Researcher: The target is a rhodanese domain-containing protein: MKTSNQLVDEAKSKIKEISIQDLKSKSSNPHIILIDIREPDEYQAGYIEHAVNMPRGVLEMRIHQHPSVLQHCDTLVALEALSQHEIYLICRSGGRSALAALSLQNMGFPHVFSIAGGMQAWQDANFPIVQ

The starting antibody Fv, numbered sequentially along each chain, is: VH: QVQLVQSGAEVKKPGSSVKVSCKASGGSFTYSIFHWVRQAPGQGLEYLGYIKVILNRRNYNEKFKGRVTITADKSTSTAYMELSSLRSEDTAVYYCARENYYRPGNTFNYWGQGTMVTVSS VL: DVVMTQSPLSLPVTLGQPASISCRSSQSLVSVLGINYLYWFQQRPGQSPRRLIYKASELSSGVPDRFSGSGSGTDFTLKISRVEAEDVGVYYCMQSIQIPFTFGQGTKLEIK

The two are predicted to dock like this:
Amino acid sequence: MKTSNQLVDEAKSKIKEISIQDLKSKSSNPHIILIDIREPDEYQAGYIEHAVNMPRGVLEMRIHQHPSVLQHCDTLVALEALSQHEIYLICRSGGRSALAALSLQNMGFPHVFSIAGGMQAWQDANFPIVQ
Amino acid sequence: QVQLVQSGAEVKKPGSSVKVSCKASGGSFTYSIFHWVRQAPGQGLEYLGYIKVILNRRNYNEKFKGRVTITADKSTSTAYMELSSLRSEDTAVYYCARENYYRPGNTFNYWGQGTMVTVSS
Amino acid sequence: DVVMTQSPLSLPVTLGQPASISCRSSQSLVSVLGINYLYWFQQRPGQSPRRLIYKASELSSGVPDRFSGSGSGTDFTLKISRVEAEDVGVYYCMQSIQIPFTFGQGTKLEIK
Repeated sequence: MKTSNQLVDEAKSKIKEISIQDLKSKSSNPHIILIDIREPDEYQAGYIEHAVNMPRGVLEMRIHQHPSVLQHCDTLVALEALSQHEIYLICRSGGRSALAALSLQNMGFPHVFSIAGGMQAWQDANFPIVQ
Repeated sequence: QVQLVQSGAEVKKPGSSVKVSCKASGGSFTYSIFHWVRQAPGQGLEYLGYIKVILNRRNYNEKFKGRVTITADKSTSTAYMELSSLRSEDTAVYYCARENYYRPGNTFNYWGQGTMVTVSS
Repeated sequence: DVVMTQSPLSLPVTLGQPASISCRSSQSLVSVLGINYLYWFQQRPGQSPRRLIYKASELSSGVPDRFSGSGSGTDFTLKISRVEAEDVGVYYCMQSIQIPFTFGQGTKLEIK
């Protein structure tokens, strides 16, 4: 049996993480995709400008419906277009996003990053949020 | 094929506003990012900000905080930049530039012809 | 803001000879994926800027292959293998890793 912390630690060894400071420098850049994988009520309470909400529980099933690729009716065409981007995943504390990053890598996404410390670290640093 | 045509030159008084248009043809307007840049006479290039049309997301150079507004109108395939509280140092040629969102990092490949904005008393 | 520094600021060149322009950034322009968000533009007298190079080394469509870009991280170079009369103008580097996007001061290329 593995605890959730052990599972997350294993995922972190296999995925790419960046700090909230690195995300801060990138978050206004139009070339990246920032996905907030928290539940809708968490997102509605405050999120990083430009983040799109795609809850962890439906991420893999819905990521091809990201607003950036909606013109593509074919799922594989949409996934291919999306995979050309740097994709940043943020949750509350970095656990859910590490697991989600591993899952997206298994789908074939080559440029996926989990934000270490999540929204908690972002808010503790007094970085800007929107509602 | 892809073309950006900007509105004509304007002469403005200090304290007023200017709104420059950038009409796009060719390519997908909705899946574009429009950037705005200016160049004072005899000077280099200065970035104002962008709009990512599909998301209606905007971001501005902090230097122009509160004075710049960038918008897009899908029905006319036109991007706009409005600069308020004009000063004499805002005298410049204003350029729009276009990026296809599907090719990240392939930015500024199409430029408008420029719009001269002169701010004088 | 990322500071972009070009050298030289003035570049007189004899027709048919090579030219080289340096651009240095105050921080790395390479993404975690190895992509350099560095661009070169040419502005001929009285014209809009024209993109020559993107991603540090990718040649834009319609740009002659006598133009090339190289470098990574913080140090980048634009080269013209044989300068022609139509190459007269001001050359700018730009970064797009961070908002605001920022430009170098420009390098004025002139024919001797």

Modeller: All structures and binding changes here are computed predictions, not measurements.

Researcher: Is light-chain V32I a downgrade from the starting design?

Modeller: No, it is predicted to be a lateral move, so valine stays. Either side chain at this CDR-L1 position rests against target F113, and the extra methyl group seems to add little.

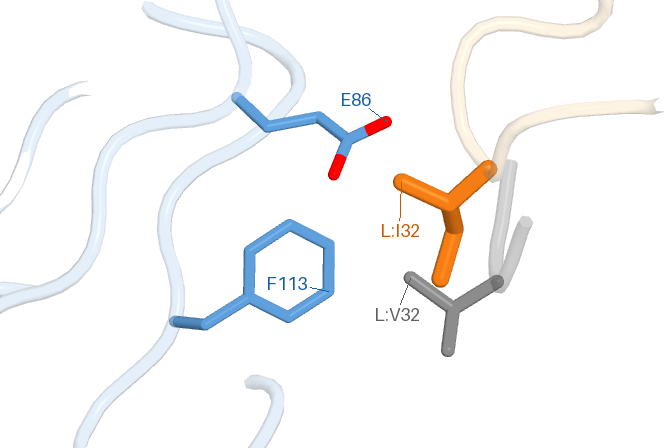
Light-chain V32I near target E86 and F113, with the old side chain gray, the new one orange and target residues blue. Throughout, dashed lines are the polar contacts of just the one model drawn; some don't hold up in repeat predictions, and the text doesn't count them.

Researcher: Would light-chain L33K hurt the binder's grip?

Modeller: No, predicted binding holds steady, and the current lead is unchanged. The CDR-L1 leucine touches target E86, H111 and F113, while lysine keeps only H111, suggesting that some of leucine's packing is dispensable.

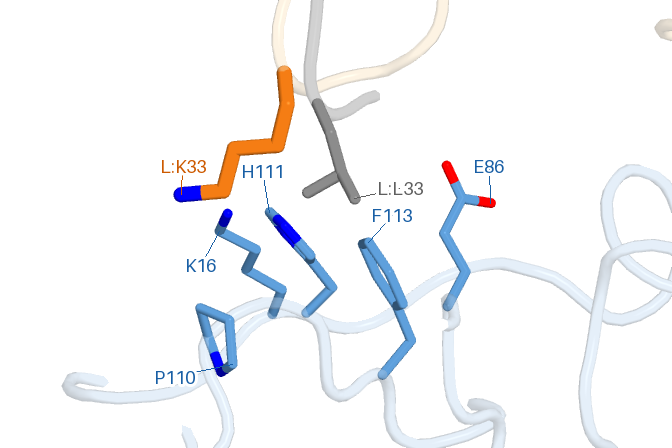
Light-chain L33K near target E86, H111 and F113.

Researcher: Would you keep heavy-chain Y50F or drop it?

Modeller: Drop it; modelled binding suffers. This CDR-H2 tyrosine lies against target P30 and hydrogen-bonds to the backbone of target S28. The variant's pose is uncertain, but losing the bonding hydroxyl is a likely cause.

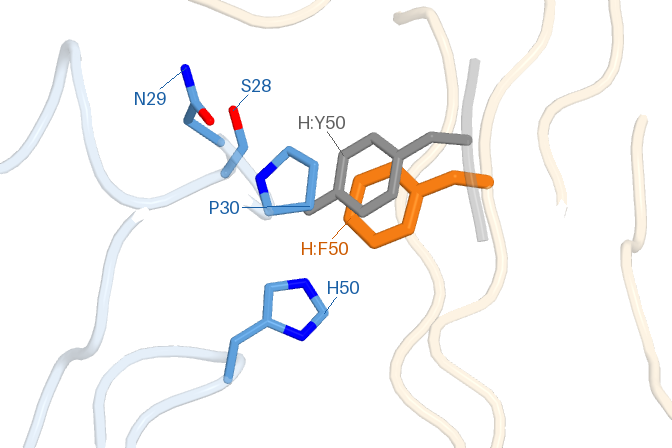
Heavy-chain Y50F near target S28, N29 and P30.

Researcher: Would heavy-chain E99L strengthen the grip?

Modeller: No, it weakens the predicted grip. The CDR-H3 glutamate touches and hydrogen-bonds to target H31. Leucine's side chain cannot form that bond, which may explain the loss, though there is no reliable pose to check.

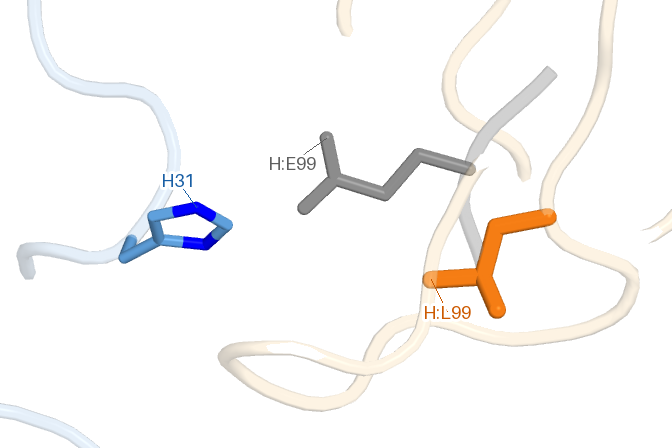
Heavy-chain E99L near target H31.

Researcher: Should heavy-chain I54L count as a downgrade?

Modeller: Yes, a predicted downgrade. This CDR-H2 isoleucine only grazes target P67 and S68, and the variant cannot be placed with confidence, so the contacts leave the result unexplained.

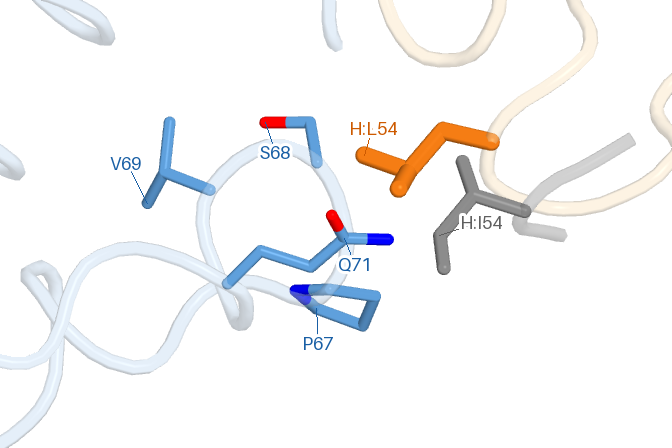
Heavy-chain I54L near target P67, S68 and Q71.

Researcher: Would heavy-chain G105E hurt binding?

Modeller: Yes, it is expected to weaken it. The CDR-H3 glycine just brushes target H31. There may be no room for a charged side chain, or the loop may need glycine's flexibility; the variant's structure is too uncertain to say.

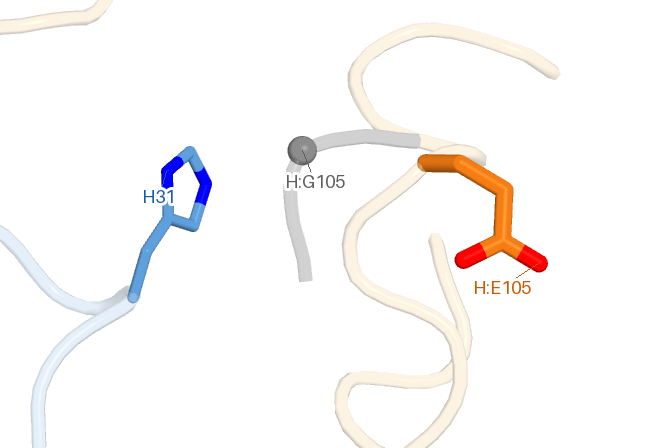
Heavy-chain G105E laid onto the earlier design's pose, near target H31.

Researcher: Do we keep or drop heavy-chain K52V?

Modeller: Keep it; predicted binding improves greatly, making this the current lead. The CDR-H2 lysine hydrogen-bonds to the backbone of target P30, whereas valine packs against that proline. Heavy-chain R57 takes over the backbone bond, while target H31 gains packing from heavy-chain I33 and a bond from the heavy-chain Y101 backbone. Some contacts with target S68, Q71 and H72 are lost. A compact nonpolar side chain probably lets the target's P30 loop settle in better.

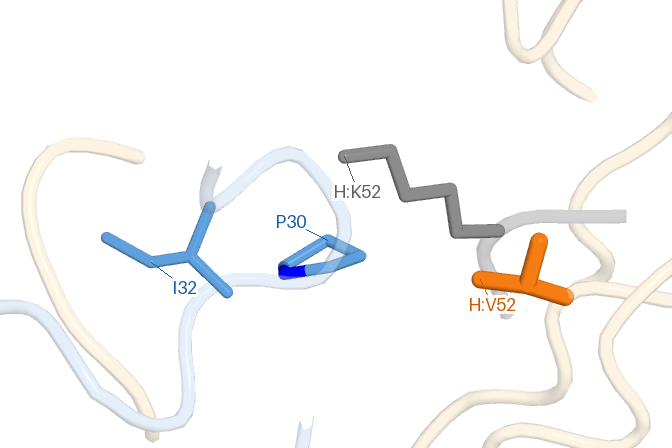
Heavy-chain K52V near target P30 and I32.

Researcher: Would adding heavy-chain R57H tighten the grip?

Modeller: No, the modelled grip loosens. Histidine at this CDR-H2 position still meets target H50 but loses arginine's bond to the target P30 backbone, plausibly because it is too short. Light-chain F101 also loses contact with that proline.

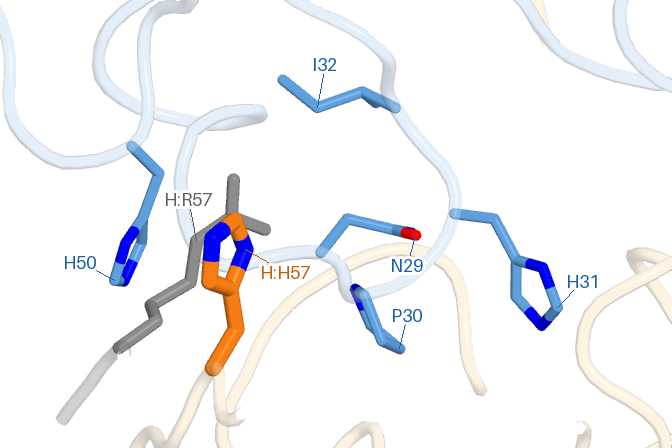
Heavy-chain R57H near target P30, I32 and H50.

Researcher: Is heavy-chain Y50A a step down from the current lead?

Modeller: Yes, a large one in the predictions. No trustworthy pose emerges, but alanine lacks both the hydroxyl that bonds to target S28 and the ring that covers target P30, so it presumably leaves a gap.

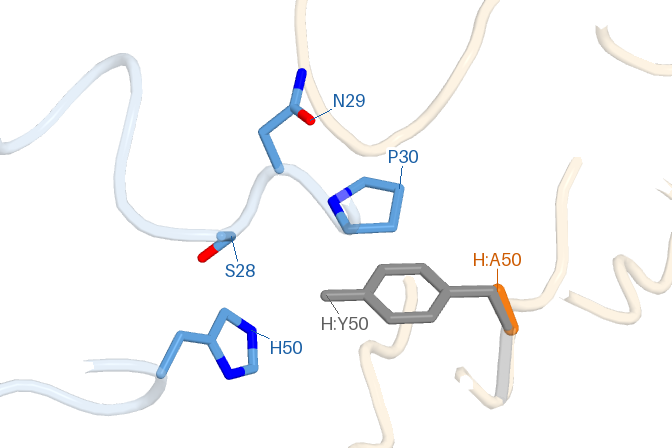
Heavy-chain Y50A laid onto the earlier design's pose, near target S28 and P30.

Researcher: Would heavy-chain Y50W harm the hold on the target?

Modeller: Yes, predicted binding falls sharply. Yet tryptophan keeps the bond to the target S28 backbone and the contact with target P30, and adds packing against S28. Light-chain F101 loses its contact with target P30, hinting that the larger ring crowds the site, but the contacts do not fully explain so large a loss.

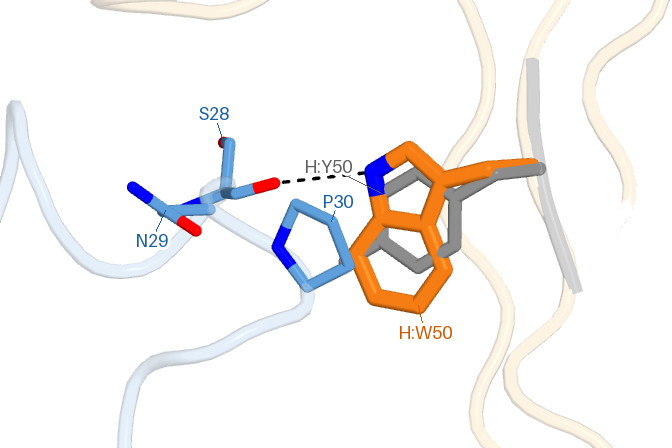
Heavy-chain Y50W near target S28, N29 and P30, with the old binder laid onto the new pose.

Researcher: Is heavy-chain E99D one to keep?

Modeller: Drop it; computed binding suffers badly. Aspartate preserves the charge but is one carbon shorter, and may not reach glutamate's partner, target H31. Its placement is uncertain, but together with the leucine trial this suggests that both reach and polarity matter.

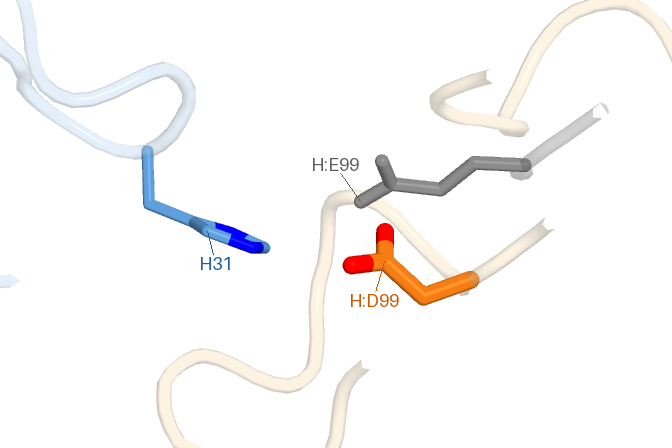
Heavy-chain E99D near target H31.

Researcher: Would light-chain V32N strengthen binding?

Modeller: Yes, it strengthens predicted binding and joins the current lead. Valine at this stage touches target E86 and F113. Asparagine keeps the F113 contact and hydrogen-bonds to target D22, on a helix, and Y88, on a strand. Its amide appears to satisfy polar partners that neither valine nor isoleucine can.

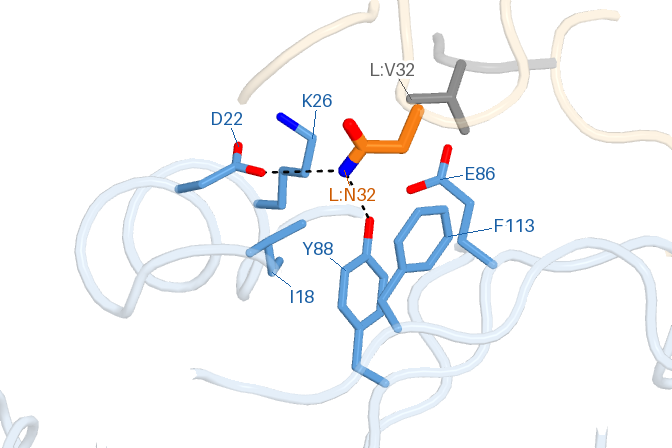
Light-chain V32N near target D22, Y88 and F113.

Researcher: Should we consider light-chain L33S a downgrade?

Modeller: No, a predicted upgrade, and it is carried forward. Serine retains leucine's packing against target E86 and H111 and its backbone bond to E86, then adds a side-chain bond to that glutamate. Light-chain S31 gains a bond to it too. A small hydroxyl seems to suit this carboxylate better than a long side chain does.

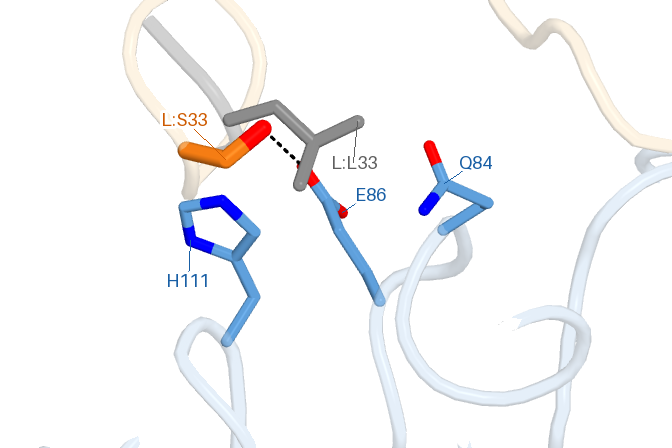
Light-chain L33S near target Q84, E86 and H111.

Researcher: Would heavy-chain I33V hurt the grip?

Modeller: No, binding is expected to hold steady, though the current lead keeps isoleucine. This CDR-H1 residue sits against target P30 and H31, which valine scarcely reaches, so that packing apparently contributes little.

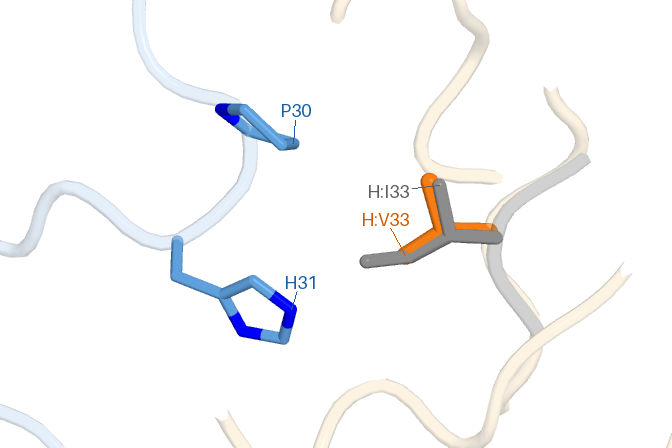
Heavy-chain I33V near target P30 and H31.

Researcher: Would you keep or drop heavy-chain Y31F?

Modeller: Either way; modelled binding hardly shifts, and tyrosine stays. Both rings at this CDR-H1 position lean on target Q71 and H72, so the hydroxyl looks unnecessary here.

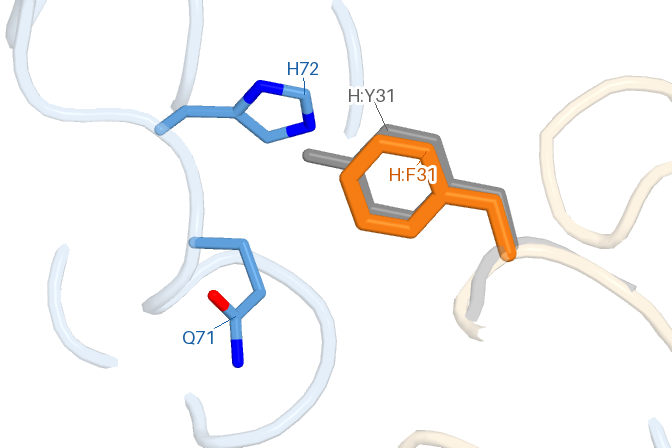
Heavy-chain Y31F near target Q71 and H72.

Researcher: Would heavy-chain R57D give a firmer hold?

Modeller: No, the predicted hold weakens. Arginine now bonds to the backbones of target P30 and I32, while aspartate keeps only the contact with target H50. Heavy-chain Y101 also loses its contacts with target H31. As with histidine, a shorter side chain probably cannot reach, and a carboxylate has no hydrogen to donate to backbone carbonyls.

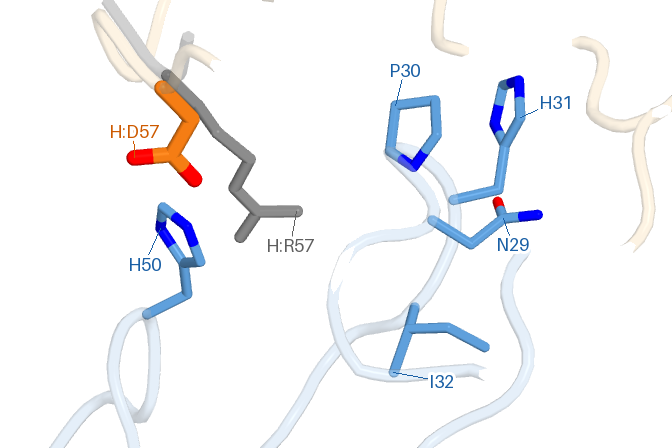
Heavy-chain R57D near target P30, I32 and H50.

Researcher: Which design comes out best overall?

Modeller: It combines heavy-chain K52V with light-chain V32N+L33S, and is predicted to bind far better than the start, with a confidently modelled interface: VH: QVQLVQSGAEVKKPGSSVKVSCKASGGSFTYSIFHWVRQAPGQGLEYLGYIVVILNRRNYNEKFKGRVTITADKSTSTAYMELSSLRSEDTAVYYCARENYYRPGNTFNYWGQGTMVTVSS VL: DVVMTQSPLSLPVTLGQPASISCRSSQSLVSNSGINYLYWFQQRPGQSPRRLIYKASELSSGVPDRFSGSGSGTDFTLKISRVEAEDVGVYYCMQSIQIPFTFGQGTKLEIK

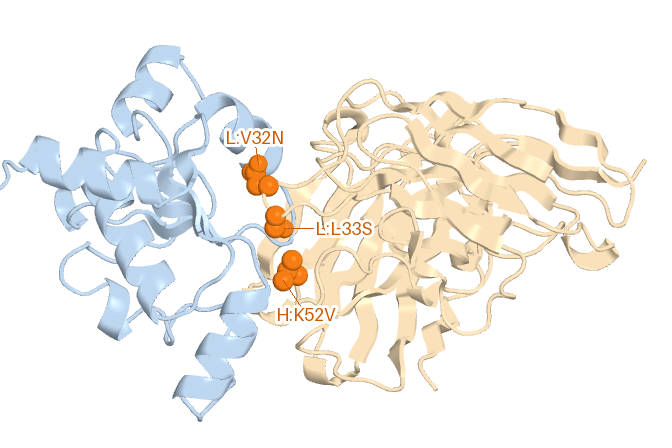
The final complex, with the target pale blue, the binder pale orange and the side chains changed from the start as orange spheres.

Researcher: What does this target want from a binder?

Modeller: The predictions favor a close fit around the target loop from S28 to I32. On the heavy chain, that means compact, nonpolar V52 against target P30, Y50 with both its ring and hydroxyl, long R57 donating bonds to the target backbone, and E99 reaching target H31. On the light chain, they favor small polar residues: N32 for target D22 and Y88, and S33 alongside S31 for target E86.

Heavy-chain positions 31 and 33 tolerate the conservative edits tried. Elsewhere on that chain, the predictions argue against lysine at 52, trimming or enlarging Y50, shortening R57 or E99, making E99 nonpolar, and putting leucine at 54 or glutamate at 105.